The target was the sporulation initiation factor Spo0A C-terminal domain-containing protein.

Target sequence: MQMDYLECMTAGKRESRLCGGMRGNDMTENGNASSMERYVSEFMLELGVPAHLRGYYYLREAIVLTALDMELVGSVTKLLYPNIAKNNHTNIQRVERAIRNAIEVSWERGNPAVFEDLFGYSAASGAVRPTNSEYIARIADRIRMEG

Starting minibinder sequence: SEARALWRLYAWARKNDVVLFRLFLKAIEREDRRVLSVTMYLAGKQDPSGYLMRDYRRVHLGEPDDQ

Predicted complex (target, then binder):
Amino acid sequence: MQMDYLECMTAGKRESRLCGGMRGNDMTENGNASSMERYVSEFMLELGVPAHLRGYYYLREAIVLTALDMELVGSVTKLLYPNIAKNNHTNIQRVERAIRNAIEVSWERGNPAVFEDLFGYSAASGAVRPTNSEYIARIADRIRMEG
Amino acid sequence: SEARALWRLYAWARKNDVVLFRLFLKAIEREDRRVLSVTMYLAGKQDPSGYLMRDYRRVHLGEPDDQ
């Protein structure tokens, strides 16, 4: 199935939507790939994630990838963290810890109104901090809904 | 060309990034131009040769061919 498109591209096919449609007018801010990273960064800023933390970039990468494929949130330790660790020349334990630390700072210092808006709860309302997977999934889902 | 860009992304991702390869295959199967665009962008950021980022800019941002 996936190879049919590639075969189309190499065989000079005329009717493939992907072959002919890749030049589409999706050059707007919302369709631009850097636009998605910007959206994720904006949510992280609103949630009080400090950009100087090592986990900021790992967390952003995790959220962007999960927004493209929500199934990745069910594979955090199996696919997502190993991939981030490989790409950053570190290990899974350091990735998980850095992401957890970034989320902890966000939870402790972030604006409770933003948390209530995005998650429906906050530290100020007495809720328990979300797990890494819950945090990643909620932001990724919000980004998918707005796209 | 677009065909060449897709073959480069396929070959690179298959060898270098299992998550981006998974996303590429899903984008092709679903004909999802947005996922494909972001996948090519993310691959371009990782590839030190610069070829994938040039492909992204040419195919998705409309920049002229590299001379």

Nothing here was measured; every structure and every effect on binding was a computed prediction.

## Candidate 1

The binder mutations D17E and L61A came together. Asp17, in the loop after helix 1, had hydrogen-bonded to target Asn83 and Asn87, while Leu61 in helix 4 had rested against target Asn32.

What this variant did to predicted binding, relative to the starting design, was reduce it, so the start remained the template, the best design so far. The candidate could not be placed reliably on the target. Glutamate's extra methylene may have pushed the carboxylate past the two asparagines, though losing the leucine could also have mattered.

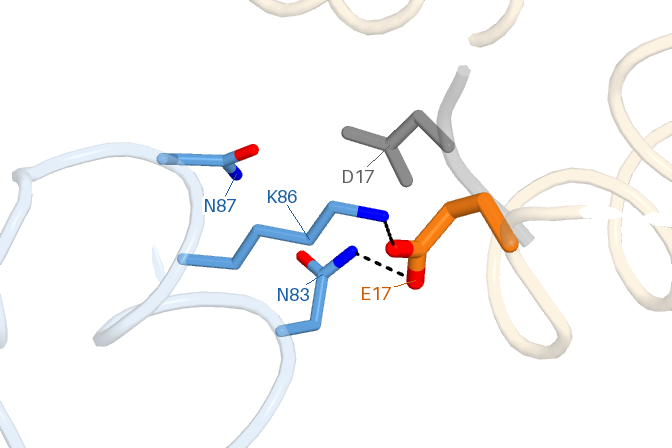
D17E, with the old side chain in gray, the new one in orange, and target Asn83, Lys86 and Asn87 in blue. Dashes in these pictures mark polar contacts in a single prediction; a bond that most other predictions lack is treated as absent in the text.

## Candidate 2

Here D17H, D55A and H60F were examined. Asp17 had bonded to the target's asparagine pair; in helix 4, Asp55 had lacked a steady partner and His60 had grazed target Met22 and Asp26.

Predicted binding was diminished, and no dependable pose emerged. A bulkier, largely neutral imidazole probably could not reproduce the carboxylate's hydrogen bonds, but the helix 4 mutations may have contributed.

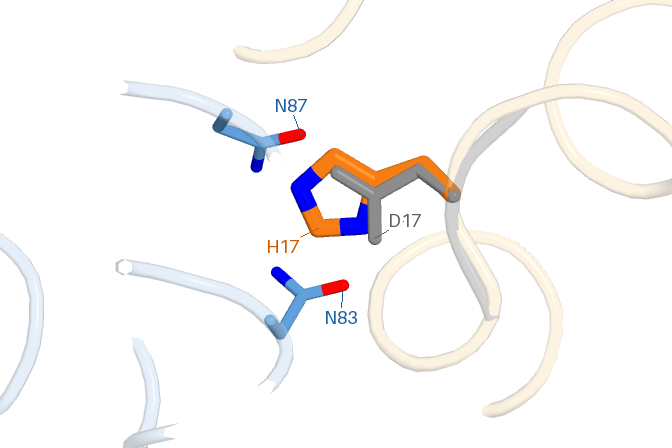
D17H, overlaid on the template's pose, with target Asn83 and Asn87.

## Candidate 3

K15R, D17Y and Y56F changed Lys15 in helix 1, which had brushed target Lys86, the asparagine-binding Asp17, and Tyr56 in helix 4, which had lain against target Ala33 and hydrogen-bonded to its backbone.

As far as modelled binding went, the set was strongly detrimental, and the binder's position became uncertain. Phenylalanine lacks the hydroxyl for that backbone bond, and tyrosine is much larger than aspartate, so two polar anchors may have gone at once.

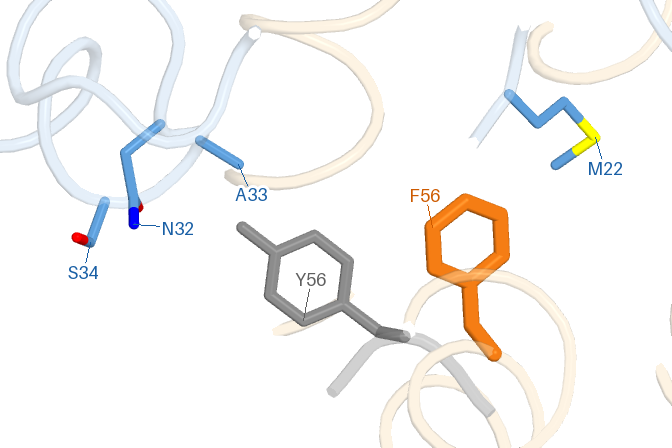
Y56F, overlaid on the template's pose, with target Met22, Asn32, Ala33 and Ser34.

## Candidate 4

V19S was paired with L36F. Val19 in helix 2 had nestled among target Leu65, Leu72 and Asn83, whereas Leu36 in helix 3 had made no consistent contact.

The prediction marked the pair as sharply affinity-reducing, with no trustworthy pose. I would suspect the serine first, since a small polar side chain is a poor match for a patch lined with leucines.

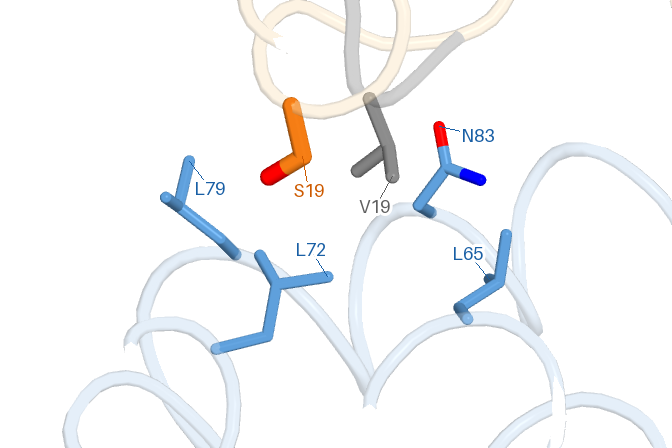
V19S, overlaid on the template's pose, with target Leu65, Leu72, Leu79 and Asn83.

## Candidate 5

W7E and H60F replaced Trp7 in helix 1, which had leaned on target Leu6 and Thr10, and His60, which had only skimmed target Met22 and Asp26.

What the variant did to predicted binding was improve it, and it became the template with both mutations carried forward. Neither Glu7 nor Phe60 held a steady contact with the target, so the contacts did not explain the gain. Removing the bulky indole may have let helix 1 settle differently, but neither mutation was tested alone.

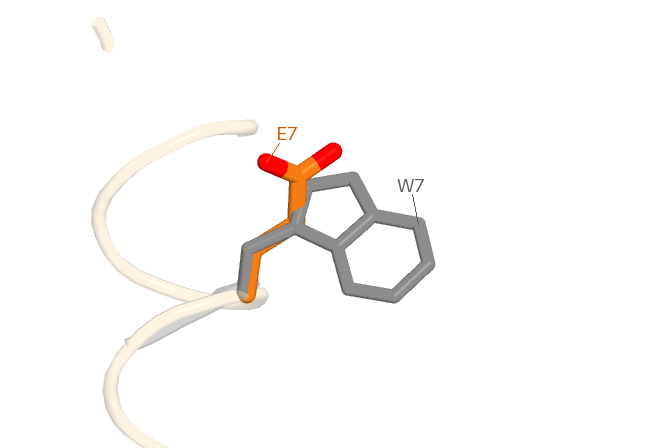
W7E, with the old binder laid onto the new pose and no target residue near enough to draw.

## Candidate 6

Next, L23I, Y41W and K45R were examined. Leu23 in helix 2 had contacted target Leu68 and Asp69. In helix 3, Tyr41 had covered target Ala33 and Ser34, and Lys45 had formed a salt bridge with target Glu37.

Predicted binding was greatly enhanced, and all three mutations entered the template. The pose shifted. Ile23 kept the same partners, Arg45 kept the salt bridge, and Trp41 reached target Glu37 as well as Ala33 and Ser34. Plausibly the broader indole covered more of the target helix, guanidinium offered the carboxylate more hydrogen bonds, and the branched isoleucine fitted more snugly, although their shares could not be separated.

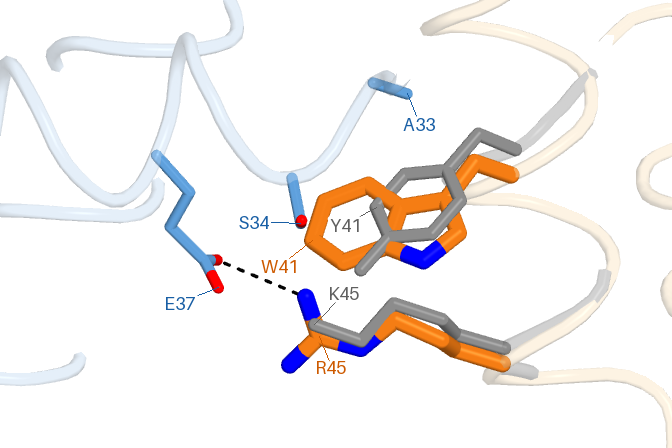
Y41W and K45R with target Ala33, Ser34 and Glu37.

## Candidate 7

V19A came with Q46F. In the new template, Val19 had sat against target Leu65, Leu72, Leu79 and Asn83, and Gln46 in helix 3 had just reached target Asn87.

For computed binding, the pair was severely detrimental, leaving no reliable pose. Alanine is nonpolar, yet this variant fared like the one with serine, suggesting that the patch needed valine's bulk. Both variants carried a second mutation, however.

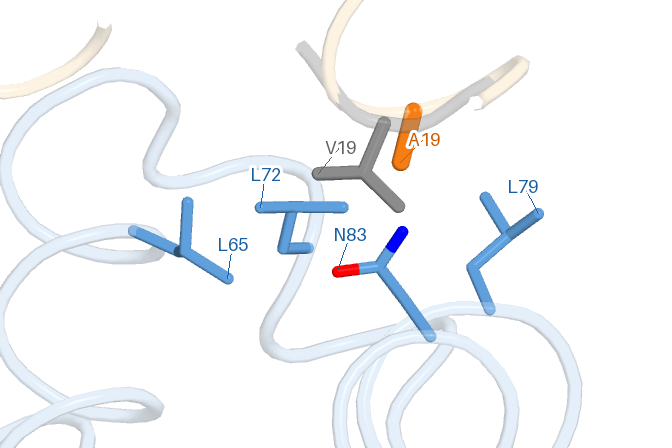
V19A, overlaid on the template's pose, with target Leu65, Leu72, Leu79 and Asn83.

## Candidate 8

A3M, E7K and I28E were combined. In helix 1, Ala3 had had no regular partner and Glu7 had grazed target Leu6; Ile28 in helix 2 had packed against target Met9.

The set was predicted to be strongly affinity-reducing, and its placement was unresolved. A carboxylate is a poor replacement for a hydrocarbon beside methionine, which might account for this, as might the charge reversal at binder position 7.

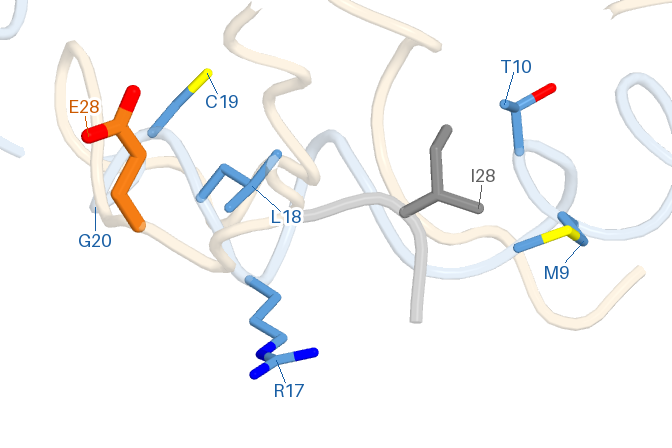
I28E, overlaid on the template's pose, with target residues including Met9, Thr10, Arg17 and Leu18.

## Candidate 9

D17N, R30E and R45M altered three binder charges. Asp17 had bonded to target Asn83 and Asn87, Arg30 in helix 2 had made no lasting contact, and Arg45 had paired with target Glu37.

What this did to expected binding was reduce it greatly, with no convincing pose. Methionine cannot form the salt bridge, and asparagine swaps one of aspartate's acceptors for a donor, so either change could have been costly.

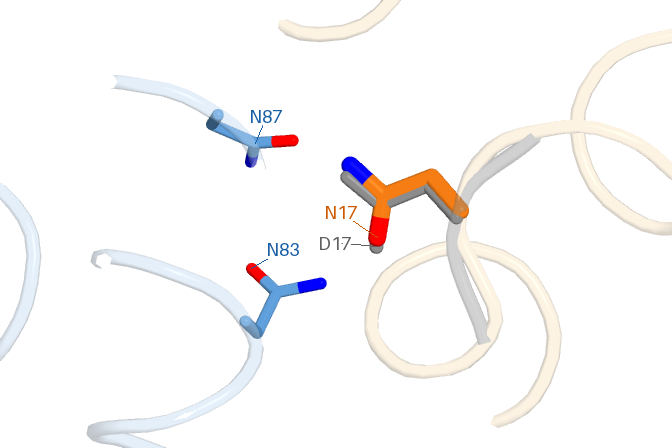
D17N, overlaid on the template's pose, with target Asn83 and Asn87.

## Candidate 10

Here the mutations were E7A, K26R and L61F. Lys26 in helix 2 had lain along target Asp69 and formed salt bridges with it and Glu71. Binder Glu7 and Leu61 had lightly touched target Leu6 and Asn32, respectively.

Modelled binding was much diminished. Arg26 retained both salt bridges but lost the packing, Ala7 had no steady contact, and Phe61 brushed target Asn25. The pose also moved, and binder Tyr56 lost its hydrogen bond to the backbone of target Ala33. Keeping the charge apparently did not suffice when the fit changed elsewhere.

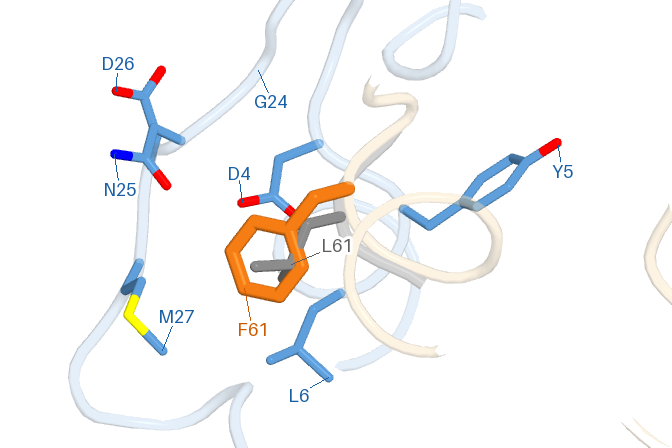
L61F, with the old binder laid onto the new pose, near target residues including Gly24, Asn25, Asp26 and Met27.

## Candidate 11

A3M and T39Y enlarged Ala3, which had lacked a stable contact, and Thr39 in helix 3, which had skimmed target Leu68.

As far as predicted binding went, this was highly detrimental, and no pose could be trusted. A tyrosine ring may have been too large so close to that leucine, though an effect of binder Met3 could not be excluded.

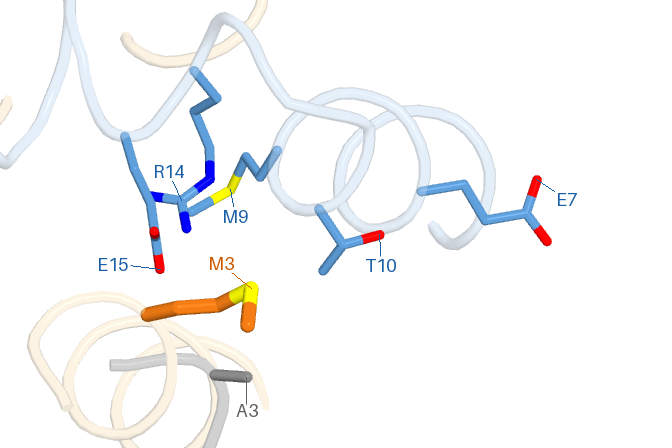
A3M with target Glu7, Met9, Thr10, Arg14 and Glu15.

## Candidate 12

D32K, V35I and L36Y fell around the start of helix 3. Val35 had pressed on target Leu68, while the binder's loop residue Asp32 and helical Leu36 had no persistent partners.

The computed verdict was strongly affinity-reducing, without a reliable pose. Isoleucine's extra methyl could have crowded target Leu68, or the other mutations could have disturbed the binder's own fold.

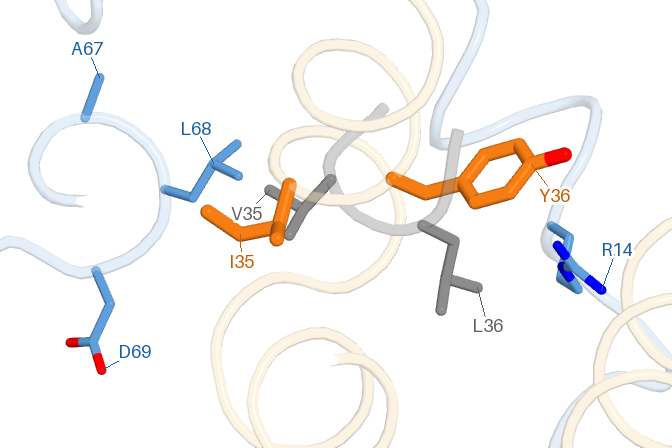
V35I and L36Y, overlaid on the template's pose, with target Arg14, Ala67, Leu68 and Asp69.

## Candidate 13

E31Y, W41K and Q46S came together. Glu31, in the loop after helix 2, had packed against target Arg17 and formed a salt bridge with it. Trp41 had covered target Ala33, Ser34 and Glu37, and Gln46 had grazed target Asn87.

The effect on predicted binding was to cut it steeply, leaving the complex poorly defined. Losing both an ion pair and a broad aromatic surface seemed the likeliest cause.

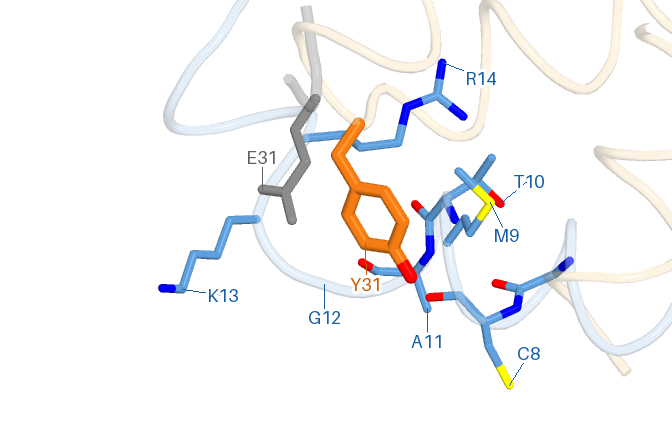
E31Y, overlaid on the template's pose, with the target stretch from Glu7 to Arg14.

## Candidate 14

R4E, I23R and V38F were examined next. Arg4 in helix 1 had made no steady contact, Ile23 had met target Leu68 and Asp69, and Val38 in helix 3 had fitted among target Ala33, Met36 and Leu68.

Predicted binding was greatly diminished, and the binder found no dependable position. Phenylalanine probably overfilled the valine's niche, while arginine would have brought a charge close to target Leu68.

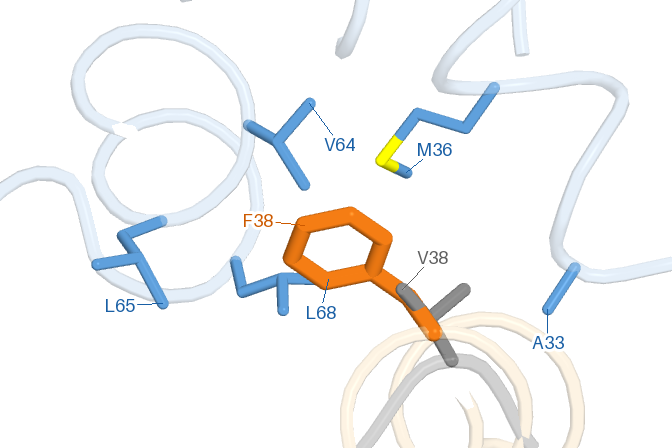
V38F, overlaid on the template's pose, with target Ala33, Met36, Val64, Leu65 and Leu68.

## Candidate 15

E31W, R34M and V38W replaced Glu31, the partner of target Arg17; Arg34 in helix 3, which had lain against target Gly147 and hydrogen-bonded to its backbone; and Val38, seated among target Ala33, Met36 and Leu68.

For modelled binding, the combination was very detrimental, with no credible pose. A second aromatic at binder position 38 again suggested limited room, although the two polar interactions were presumably forfeited too.

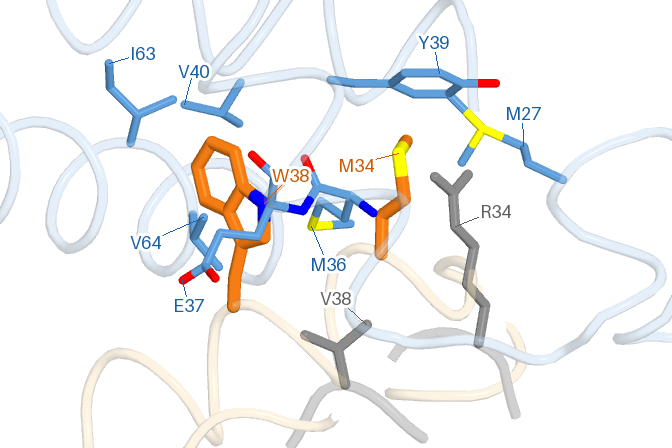
V38W and R34M, overlaid on the template's pose, with target residues including Met36, Glu37, Val40 and Val64.

## Candidate 16

Y10G joined D17T and V35I. Tyr10 in helix 1 had hydrogen-bonded to target Gln2 and rested on it and Leu6. Binder Asp17 had engaged the target's asparagine pair, and Val35 the target's Leu68.

The prediction classed this set as heavily affinity-reducing, and its placement was uncertain. Glycine removes the side chain and tends to loosen helices, while threonine lacks aspartate's carboxylate, so several losses may have added up.

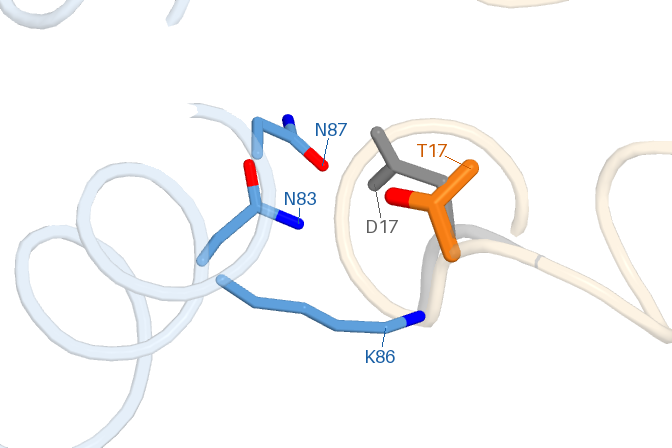
D17T, overlaid on the template's pose, with target Asn83, Lys86 and Asn87.

## Candidate 17

A3Y, I28V and Q46Y changed Ala3, without a steady partner; Ile28, which had leaned on target Met9; and Gln46, which had brushed target Asn87.

What the variant did to predicted binding was reduce it severely. Yet Tyr3 packed against target Glu7 and Thr10, Val28 still met target Met9, and Tyr46 lay on target Asn87 and hydrogen-bonded to target Glu61. These contacts did not explain the decline, a reminder that added contacts need not mean a better design.

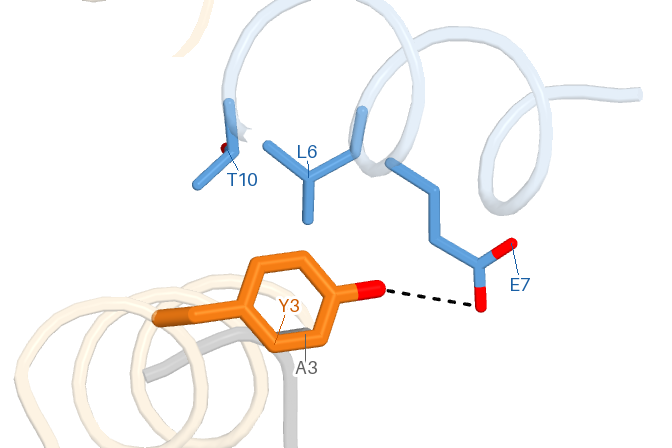
A3Y with target Leu6, Glu7 and Thr10.

## Candidate 18

Here E7Y, I23L and R30S were examined. Glu7 had grazed target Leu6, Ile23 had rested on target Leu68 and Asp69, and Arg30 had held no steady contact.

Computed binding was much diminished, with no reliable pose. Leucine had served at binder position 23 in earlier templates, so either the shifted interface preferred isoleucine or, just as plausibly, the other mutations interfered, perhaps by returning an aromatic to position 7.

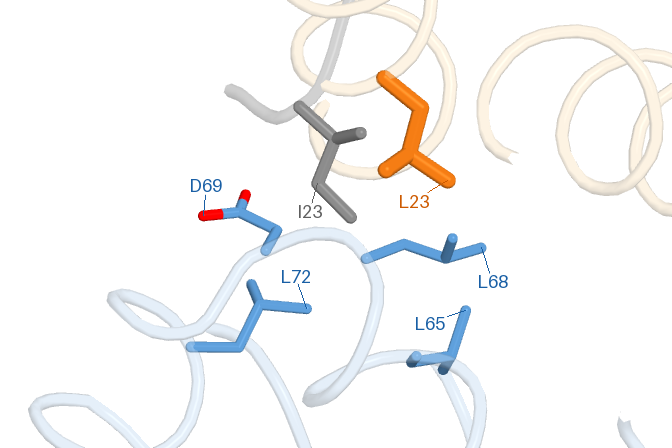
I23L with target Leu65, Leu68, Asp69 and Leu72.

## The overall best design

Candidate 6 ranked best, far above the start in predicted binding, and carried W7E, L23I, Y41W, K45R and H60F.

Final sequence: SEARALERLYAWARKNDVVLFRIFLKAIEREDRRVLSVTMWLAGRQDPSGYLMRDYRRVFLGEPDDQ

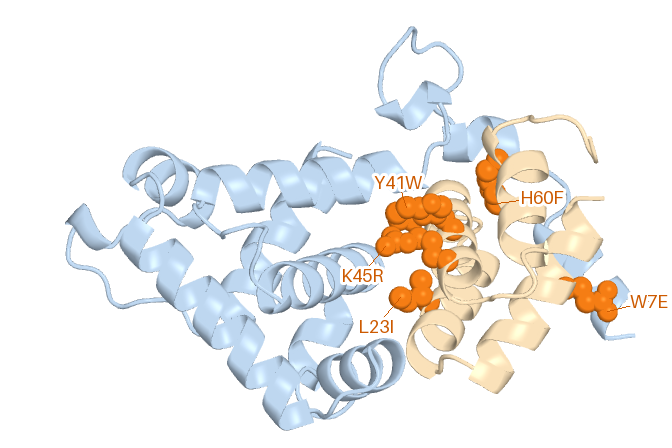
The whole final complex, with the target in pale blue, the binder in pale orange and side chains that differ from the start as orange spheres.

## What the target wanted

The predictions favored compact, branched hydrophobic residues at binder positions 19, 23, 35 and 38, against the target surface formed by Met36, Leu65, Leu68, Leu72 and Leu79. Around these, they favored Trp41 over target Ala33, Ser34 and Glu37, Ile28 against target Met9, and Tyr10 against target Gln2 and Leu6.

The preferred polar anchors were Asp17 for target Asn83 and Asn87, Lys26 for target Asp69 and Glu71, Arg45 for target Glu37, and Glu31 for target Arg17, with binder Arg34 and Tyr56 bonding to the target's backbone.

Because mutations always came in groups, each preference remained an inference. With that caveat, the predictions argued against replacing the binder's Asp17, shrinking its Val19, putting aromatics at its positions 7 or 38, or giving up its salt bridges.